Nanobody mutations against a Streptomyces DUF6907 protein

The target is a DUF6907 domain-containing protein from Streptomyces.

Target sequence: MSARTVTVHTVDHGDVTIPEPSWCVEEHTFEAYRVDIQHTGPDLVLTVPAEGDVVPVFTAAIVKRPFSPQDPRTLVQLEVDEWRSFDAAGLDALAASLVEHAATLRKLARELSVLQEADQ

Starting nanobody, numbered sequentially along the chain: QVQLQESGGGLVQPGGSLRLSCAASGSFASALVMGWYRQPPGKQREWVATIDPYGVALYADSVKGRFAISRDNAKNTVYLQMNDLKPEDTAVYYCNAFVGRGQSWGQGTQVTVSS

Predicted structure:
């Protein structure tokens, strides 16, 4: 199958046509600067039990900014959520959740390595 | 844009088993963290289990050892196997998916554990 492309209207470089990674969920219509064009994958939320519920505490997504002067490689961005309060039992549950999430992050790292190799 | 449909609820005797299914549709449904909540009669909705796209599962303490969550990404379906059911497990069970900071929900399926 041919790779999909997307055209992004930029203020500084006009229309820019680039490959669209299969994992990208962004709708690319407009960007002020070409360097700010970013592909973003689906959110992978890492949840923990809190306050009788389960809540996201980290959100990970695969990203690529193909024209970034800092790092144009495929990366994972991680967002840390807001303050939450835990009692002692809650901290034990958090610790158990973090152990399980380490497995998820290691799997995500392996997937990212494959994608970074494809960048070359 | 994720649509969720539960099935598999019903009436079961204490000690019995049920398997709930949640079919997901929509773009990138297989990439979402999904799970189950339940709402017992007269109580607030409570979390039951969560499973990520890699199959890594978390469980509420009240169901550990009795319930098992799994997923089949080829079918975009998440399952909750409920064993050794107790009257306290009586609830409407809701499938959910985390979409960014929000959640999408199914319509719910009734599980009743009674003699």
């Amino acid at each position: 199958m041919s790779a999909r492309t997307v055209t992004v209207h930029t203020v500084d470089h006009g229309d820019v046509t680039i490959p669209e990674p299969s994992w990208c969920v962004e709708e690319h219509t407009f960007e002020a600067y070409r360097v700010d064009i970013q592909h973003t994958g689906p959110d992978l939320v890492l949840t923990v039990p809190a306050e009788g519920d389960v809540v996201p505490v980290f959100t990970a997504a695969i990203v690529k900014r193909p024209f970034s002067p800092q790092d144009p490689r495929t990366l994972v961005q991680l967002e840390v959520d807001e303050w939450r309060s835990f009692d002692a039992a809650g901290l034990d549950a958090l610790a158990a959740s973090l152990v399980e999430h380490a497995a998820t992050l290691r799997k995500l790292a392996r997937e990212l390595s494959v994608l970074q190799e494809a960048d070359q | 844009q994720v649509q969720l449909q539960e099935s598999g609820g019903g009436l079961v005797q204490p000690g019995g088993s049920l398997r709930l299914s949640c079919a997901a549709s929509g773009s990138f449904a297989s990439a979402l963290v999904m799970g189950w909540y339940r709402q017992p009669p007269g109580k607030q909705r409570e979390w039951v289990a969560t499973i990520d796209p890699y199959g890594v599962a978390l469980y509420a303490d009240s169901v550990k050892g009795r319930f098992a969550i799994s997923r089949d990404n080829a079918k975009n379906t998440v399952y909750l196997q409920m064993n050794d059911l107790k009257p306290e497990d009586t609830a409407v069970y809701y499938c959910n998916a985390f979409v960014g900071r929000g959640q999408s929900w199914g319509q719910g399926t009734q599980v009743t554990v009674s003699s």

All structures and binding outcomes here are computed, and none has been tested by experiment.

What does Val33Thr, in the binder's CDR1, do to the starting design?

Result: The candidate is a better predicted binder and becomes the parent. Valine rests against Val45 in a target strand. Threonine, similar in shape, keeps that contact and adds a hydrogen bond to the Val45 backbone, which probably explains the gain.

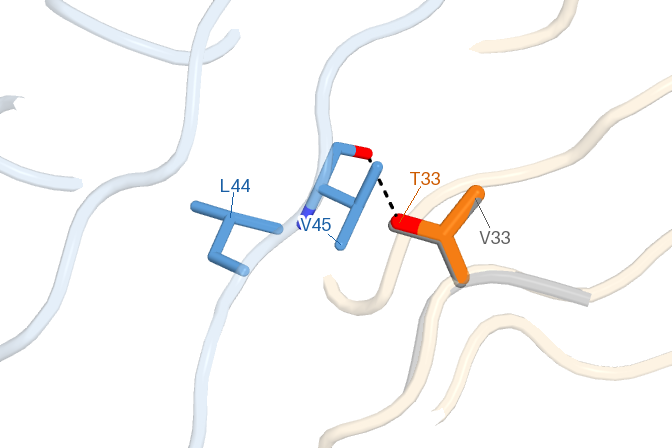
Val33Thr beside target Leu44 and Val45, with the old side chain gray, the new one orange and target residues blue. Throughout, dashed lines are the polar contacts of just the one model drawn; the description keeps to bonds found in a majority of the models.

How does the new parent respond to Gln103Lys in CDR3?

Result: Predicted binding is about the same, so the parent stays. Glutamine has no lasting contact with the target, whereas lysine forms a salt bridge with target Asp53. Exposed charge pairs often yield little, because both partners must shed water to meet.

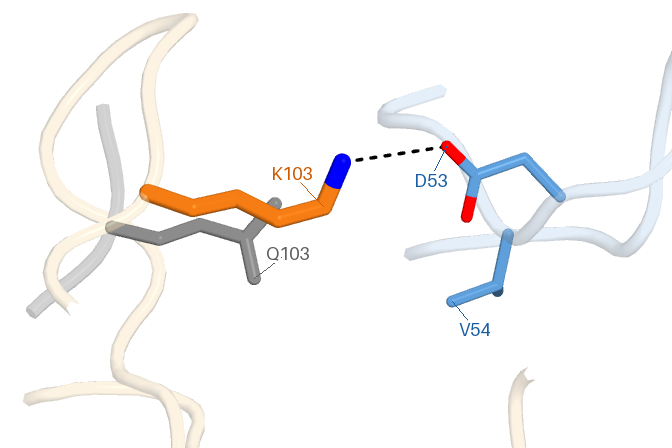
Gln103Lys with target Asp53 and Val54.

What follows from Tyr54Thr in CDR2?

Result: This is a much poorer predicted binder, and it is dropped. Tyrosine lies against Thr104, Lys107 and Leu108 on a target helix, hydrogen bonds to Glu111, and makes a backbone hydrogen bond with Lys107. The threonine variant cannot be placed reliably on the target, plausibly because so short a side chain cannot span that surface.

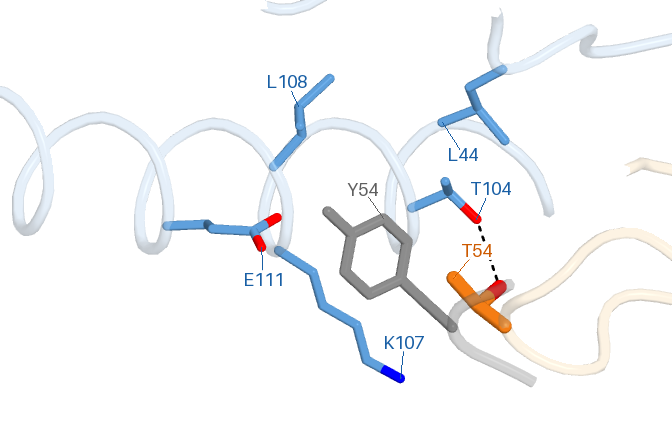
Tyr54Thr with target Leu44, Thr104, Lys107, Leu108 and Glu111.

How do Phe28Leu and Thr33Val, both in CDR1, fare together?

Result: They give a poorer predicted binder and are set aside. Phenylalanine covers Trp23, Val25 and Pro42 in the target's loops, while leucine reaches only Val25. Valine at 33 gives up the hydrogen bond to the Val45 backbone. That reversal undoes an earlier gain, so the leucine's own cost is uncertain.

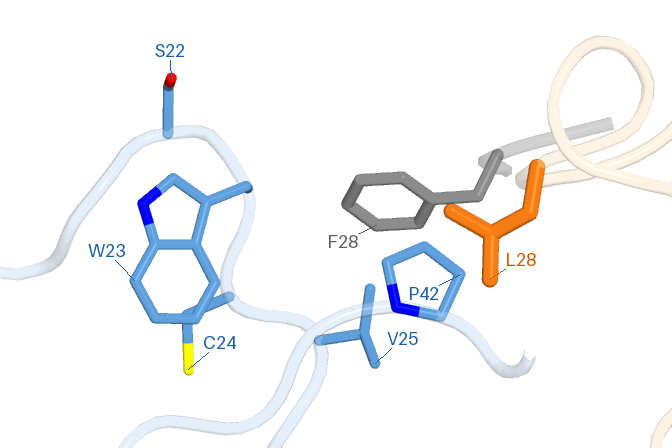
Phe28Leu near target Trp23, Val25 and Pro42.

What about Phe28Ser in CDR1 with Thr50Ile in CDR2?

Result: The pair is a poorer predicted binder than the parent, which stands. Serine retains only target Pro42. Isoleucine sits against target Val54, which threonine only grazes, along with Thr47. Binder Tyr54 gains target Leu44, while binder Trp47 loses a backbone hydrogen bond to target Gly52. Losing the aromatic ring is a likely cause, but neither mutation is tested alone.

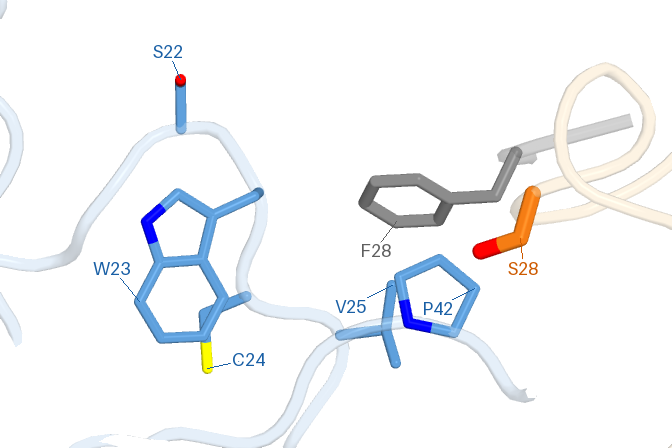
Phe28Ser near target Trp23, Val25 and Pro42.

How does Leu58Arg in CDR2 compare with the parent?

Result: A much poorer predicted binder emerges and is discarded. Leucine lies against Ser97 and Glu100 on the target helix. Arginine might seem a natural partner for that glutamate, yet no dependable binding arrangement is found. Its length and charge may be hard to accommodate here.

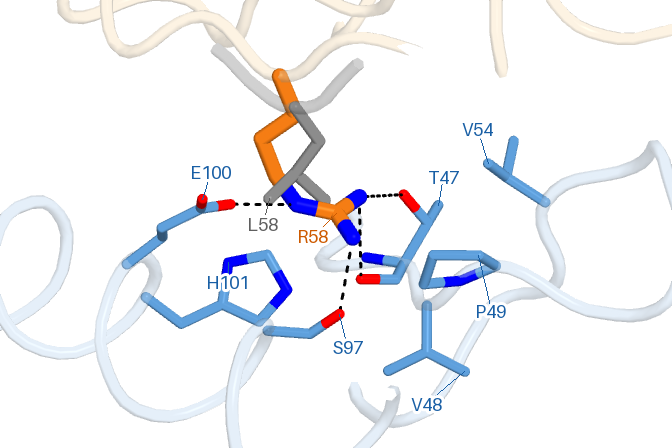
Leu58Arg among target Pro49, Ser97, Glu100 and His101.

And Leu58Phe at the same position?

Result: Phenylalanine makes a poorer predicted binder, so leucine remains. The ring keeps target Ser97 and Glu100 and adds Pro49 and His101. However, binder Asp52 no longer packs against target Thr104, nor binder Tyr54 against Leu108. The extra bulk may shift CDR2 on the helix, trading away more useful contacts.

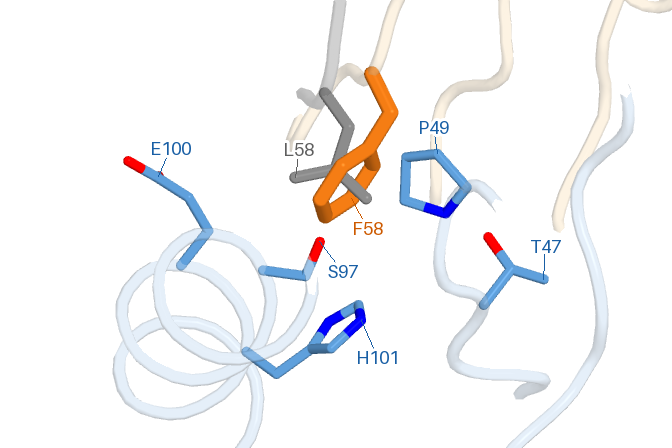
Leu58Phe among target Pro49, Ser97, Glu100 and His101.

What is the effect of Tyr54Gln in CDR2?

Result: The candidate is a much poorer predicted binder and is not kept. Glutamine touches target Thr104 and Lys107 and hydrogen bonds to the latter, but loses tyrosine's contacts with Leu108 and Glu111. Binder Trp47, Asp52 and Leu58 each lose a contact too, suggesting that tyrosine helps seat its neighbors.

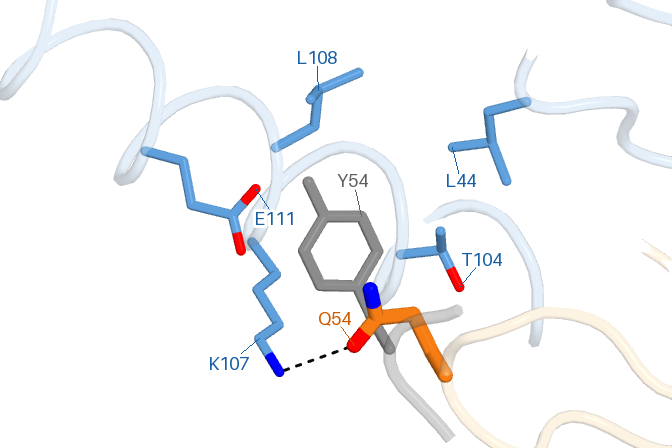
Tyr54Gln with target Thr104, Lys107, Leu108 and Glu111.

What happens when Phe28Tyr in CDR1 joins Phe98Glu in CDR3?

Result: Together they make a much poorer predicted binder, leaving the parent in place. The modelled complex becomes too uncertain to assign contacts. In the parent, Phe28 covers the target's loop patch, and Phe98 lies on target Val45, Thr47 and Val54. Putting a charge on that largely nonpolar strand surface looks the harsher change, though the two effects cannot be separated.

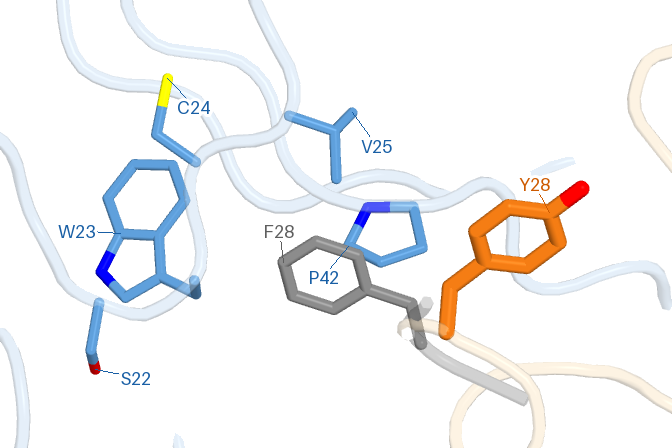
Phe28Tyr, laid onto the parent's pose, near target Trp23, Val25 and Pro42.

Where does Leu58Ser in CDR2 leave the design?

Result: It is a poorer predicted binder, and leucine is retained. Serine hydrogen bonds to target Glu100 but gives up leucine's packing against Ser97 and Glu100. With arginine and phenylalanine also falling short, this site seems to prefer a medium-sized nonpolar side chain.

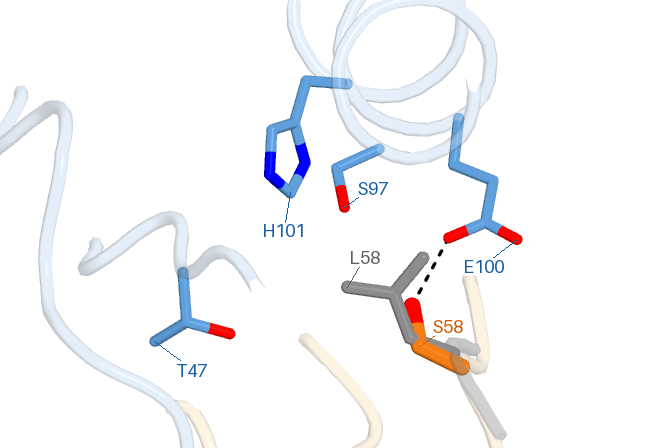
Leu58Ser with target Ser97, Glu100 and His101.

How does the combination of Tyr54Trp in CDR2 and Arg101Lys in CDR3 perform?

Result: This too is a poorer predicted binder, and neither mutation is adopted. Tryptophan contacts target Leu44, Thr104 and Lys107, but lacks tyrosine's hydrogen bonds and its contact with Leu108. Lysine pairs only with target Glu79, whereas arginine's broad charged tip also engages Asp81. Binder Trp47, Asp52 and Leu58 again lose a contact each. Either mutation could be responsible.

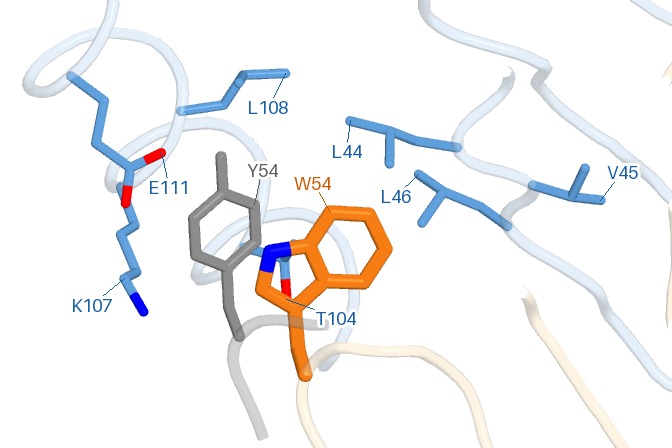
Tyr54Trp with target Leu44, Thr104, Lys107, Leu108 and Glu111.

What comes of Val56Ile in CDR2?

Result: The candidate is a comparable predicted binder, so the parent is unchanged. Valine touches Glu100 and Thr104 on the target helix, and isoleucine extends to Ala103 as well. More packing here apparently adds little.

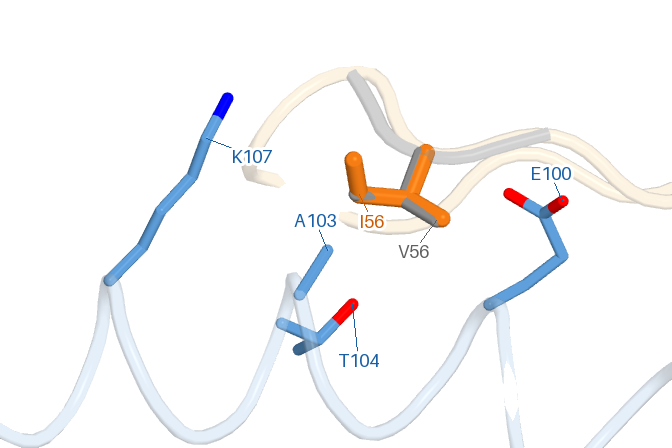
Val56Ile beside target Glu100, Ala103 and Thr104.

How do Thr50Val in CDR2 and Gly102Glu in CDR3 fare as a pair?

Result: They produce a better predicted binder, and both are carried forward. Valine, like threonine, only brushes target Thr47 and Val54, and neither residue at 102 makes a stable target contact. Binder Trp47 loses its backbone hydrogen bond to target Gly52, and binder Phe98 loses target Val54. The contacts do not explain the improvement, and neither mutation can be credited alone.

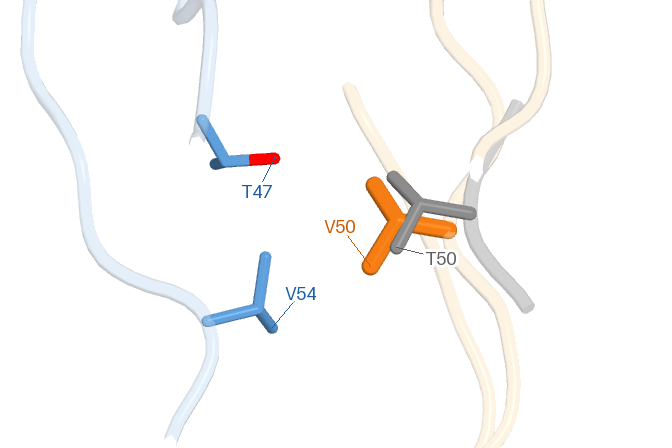
Thr50Val beside target Thr47 and Val54.

What does Phe98Gly in CDR3 do to this parent?

Result: It yields a much poorer predicted binder and is rejected. Here phenylalanine covers target Val45, Thr47 and Pro56, and with glycine no trustworthy pose is found. Removing the ring probably empties a nonpolar contact and may loosen the loop. This single mutation supports the earlier suspicion about Phe98Glu.

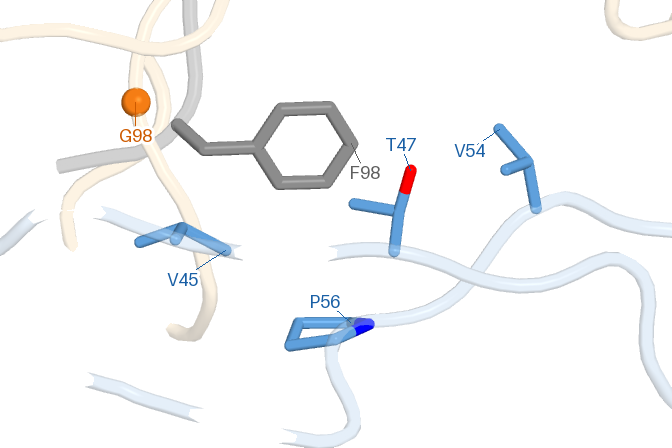
Phe98Gly, laid onto the parent's pose, with target Val45, Thr47, Val54 and Pro56.

What about Val56Gly in CDR2?

Result: Glycine gives a better predicted binder, which becomes the parent. Valine packs against target Glu100, whereas glycine only skims Glu100 and Thr104. Binder Asp52 gains target Leu46 and binder Tyr54 gains Leu44, although binder Tyr37 loses Val54. Since isoleucine made no difference, packing at 56 seems dispensable, and glycine may let the loop settle closer to the target strand.

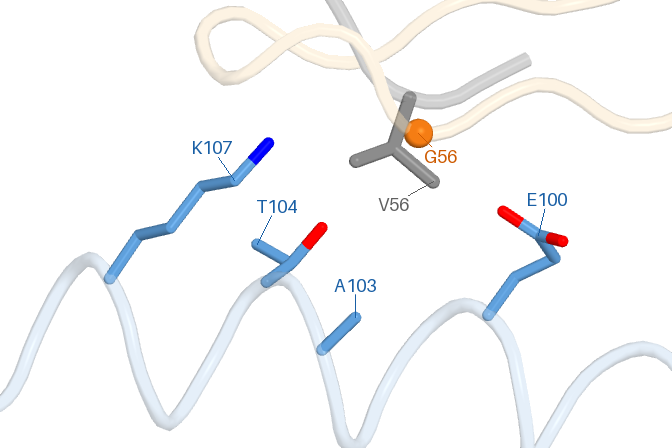
Val56Gly beside target Glu100, Ala103 and Thr104.

What is the outcome of Asp52Gln in CDR2?

Result: The candidate is a much poorer predicted binder, so aspartate stays. Aspartate fits against target Leu46 and Thr104 and hydrogen bonds to Thr104. The longer, neutral glutamine touches His101 instead. Binder Thr33, Tyr54 and Leu58 also lose packing against target Val45, Leu108 and Glu100, respectively, suggesting a wider displacement.

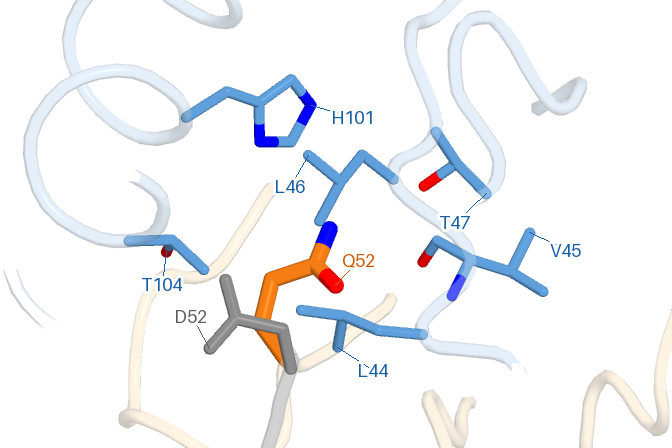
Asp52Gln among target Leu46, His101 and Thr104.

The best design overall carries Val33Thr, Thr50Val, Val56Gly and Gly102Glu. It is a much better predicted binder than the starting nanobody, though its modelled interface is only moderately confident.

Final sequence: QVQLQESGGGLVQPGGSLRLSCAASGSFASALTMGWYRQPPGKQREWVAVIDPYGGALYADSVKGRFAISRDNAKNTVYLQMNDLKPEDTAVYYCNAFVGREQSWGQGTQVTVSS

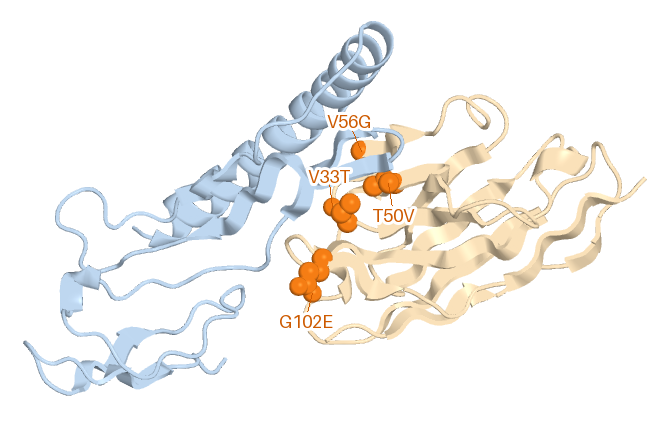
The final complex, with the target pale blue, the binder pale orange and the mutated positions as orange spheres.

Against the target helix, the predictions favor tyrosine at binder position 54, spanning Thr104 to Glu111, a short aspartate at 52 to hydrogen bond with Thr104, a medium-sized leucine at 58, and glycine at 56. Against the strands, they favor threonine at 33 to reach the Val45 backbone and phenylalanine at 98 to cover Val45 and Thr47.

Phenylalanine at binder position 28 appears to suit the target's Trp23, Val25 and Pro42 patch, and arginine at 101 its acidic Glu79 and Asp81, although both were changed only alongside other mutations. Val50 and Glu102 are supported only as a pair. The binder's framework Tyr37 and Trp47 contact the region around target Asp53 but were never varied.

The predictions argue against shrinking the aromatic side chains at 54 and 98, swapping aspartate for glutamine at 52, or putting a charged, bulkier or small polar residue at 58. An added contact alone, as with Lys103 or Ile56, is no assurance of better predicted binding.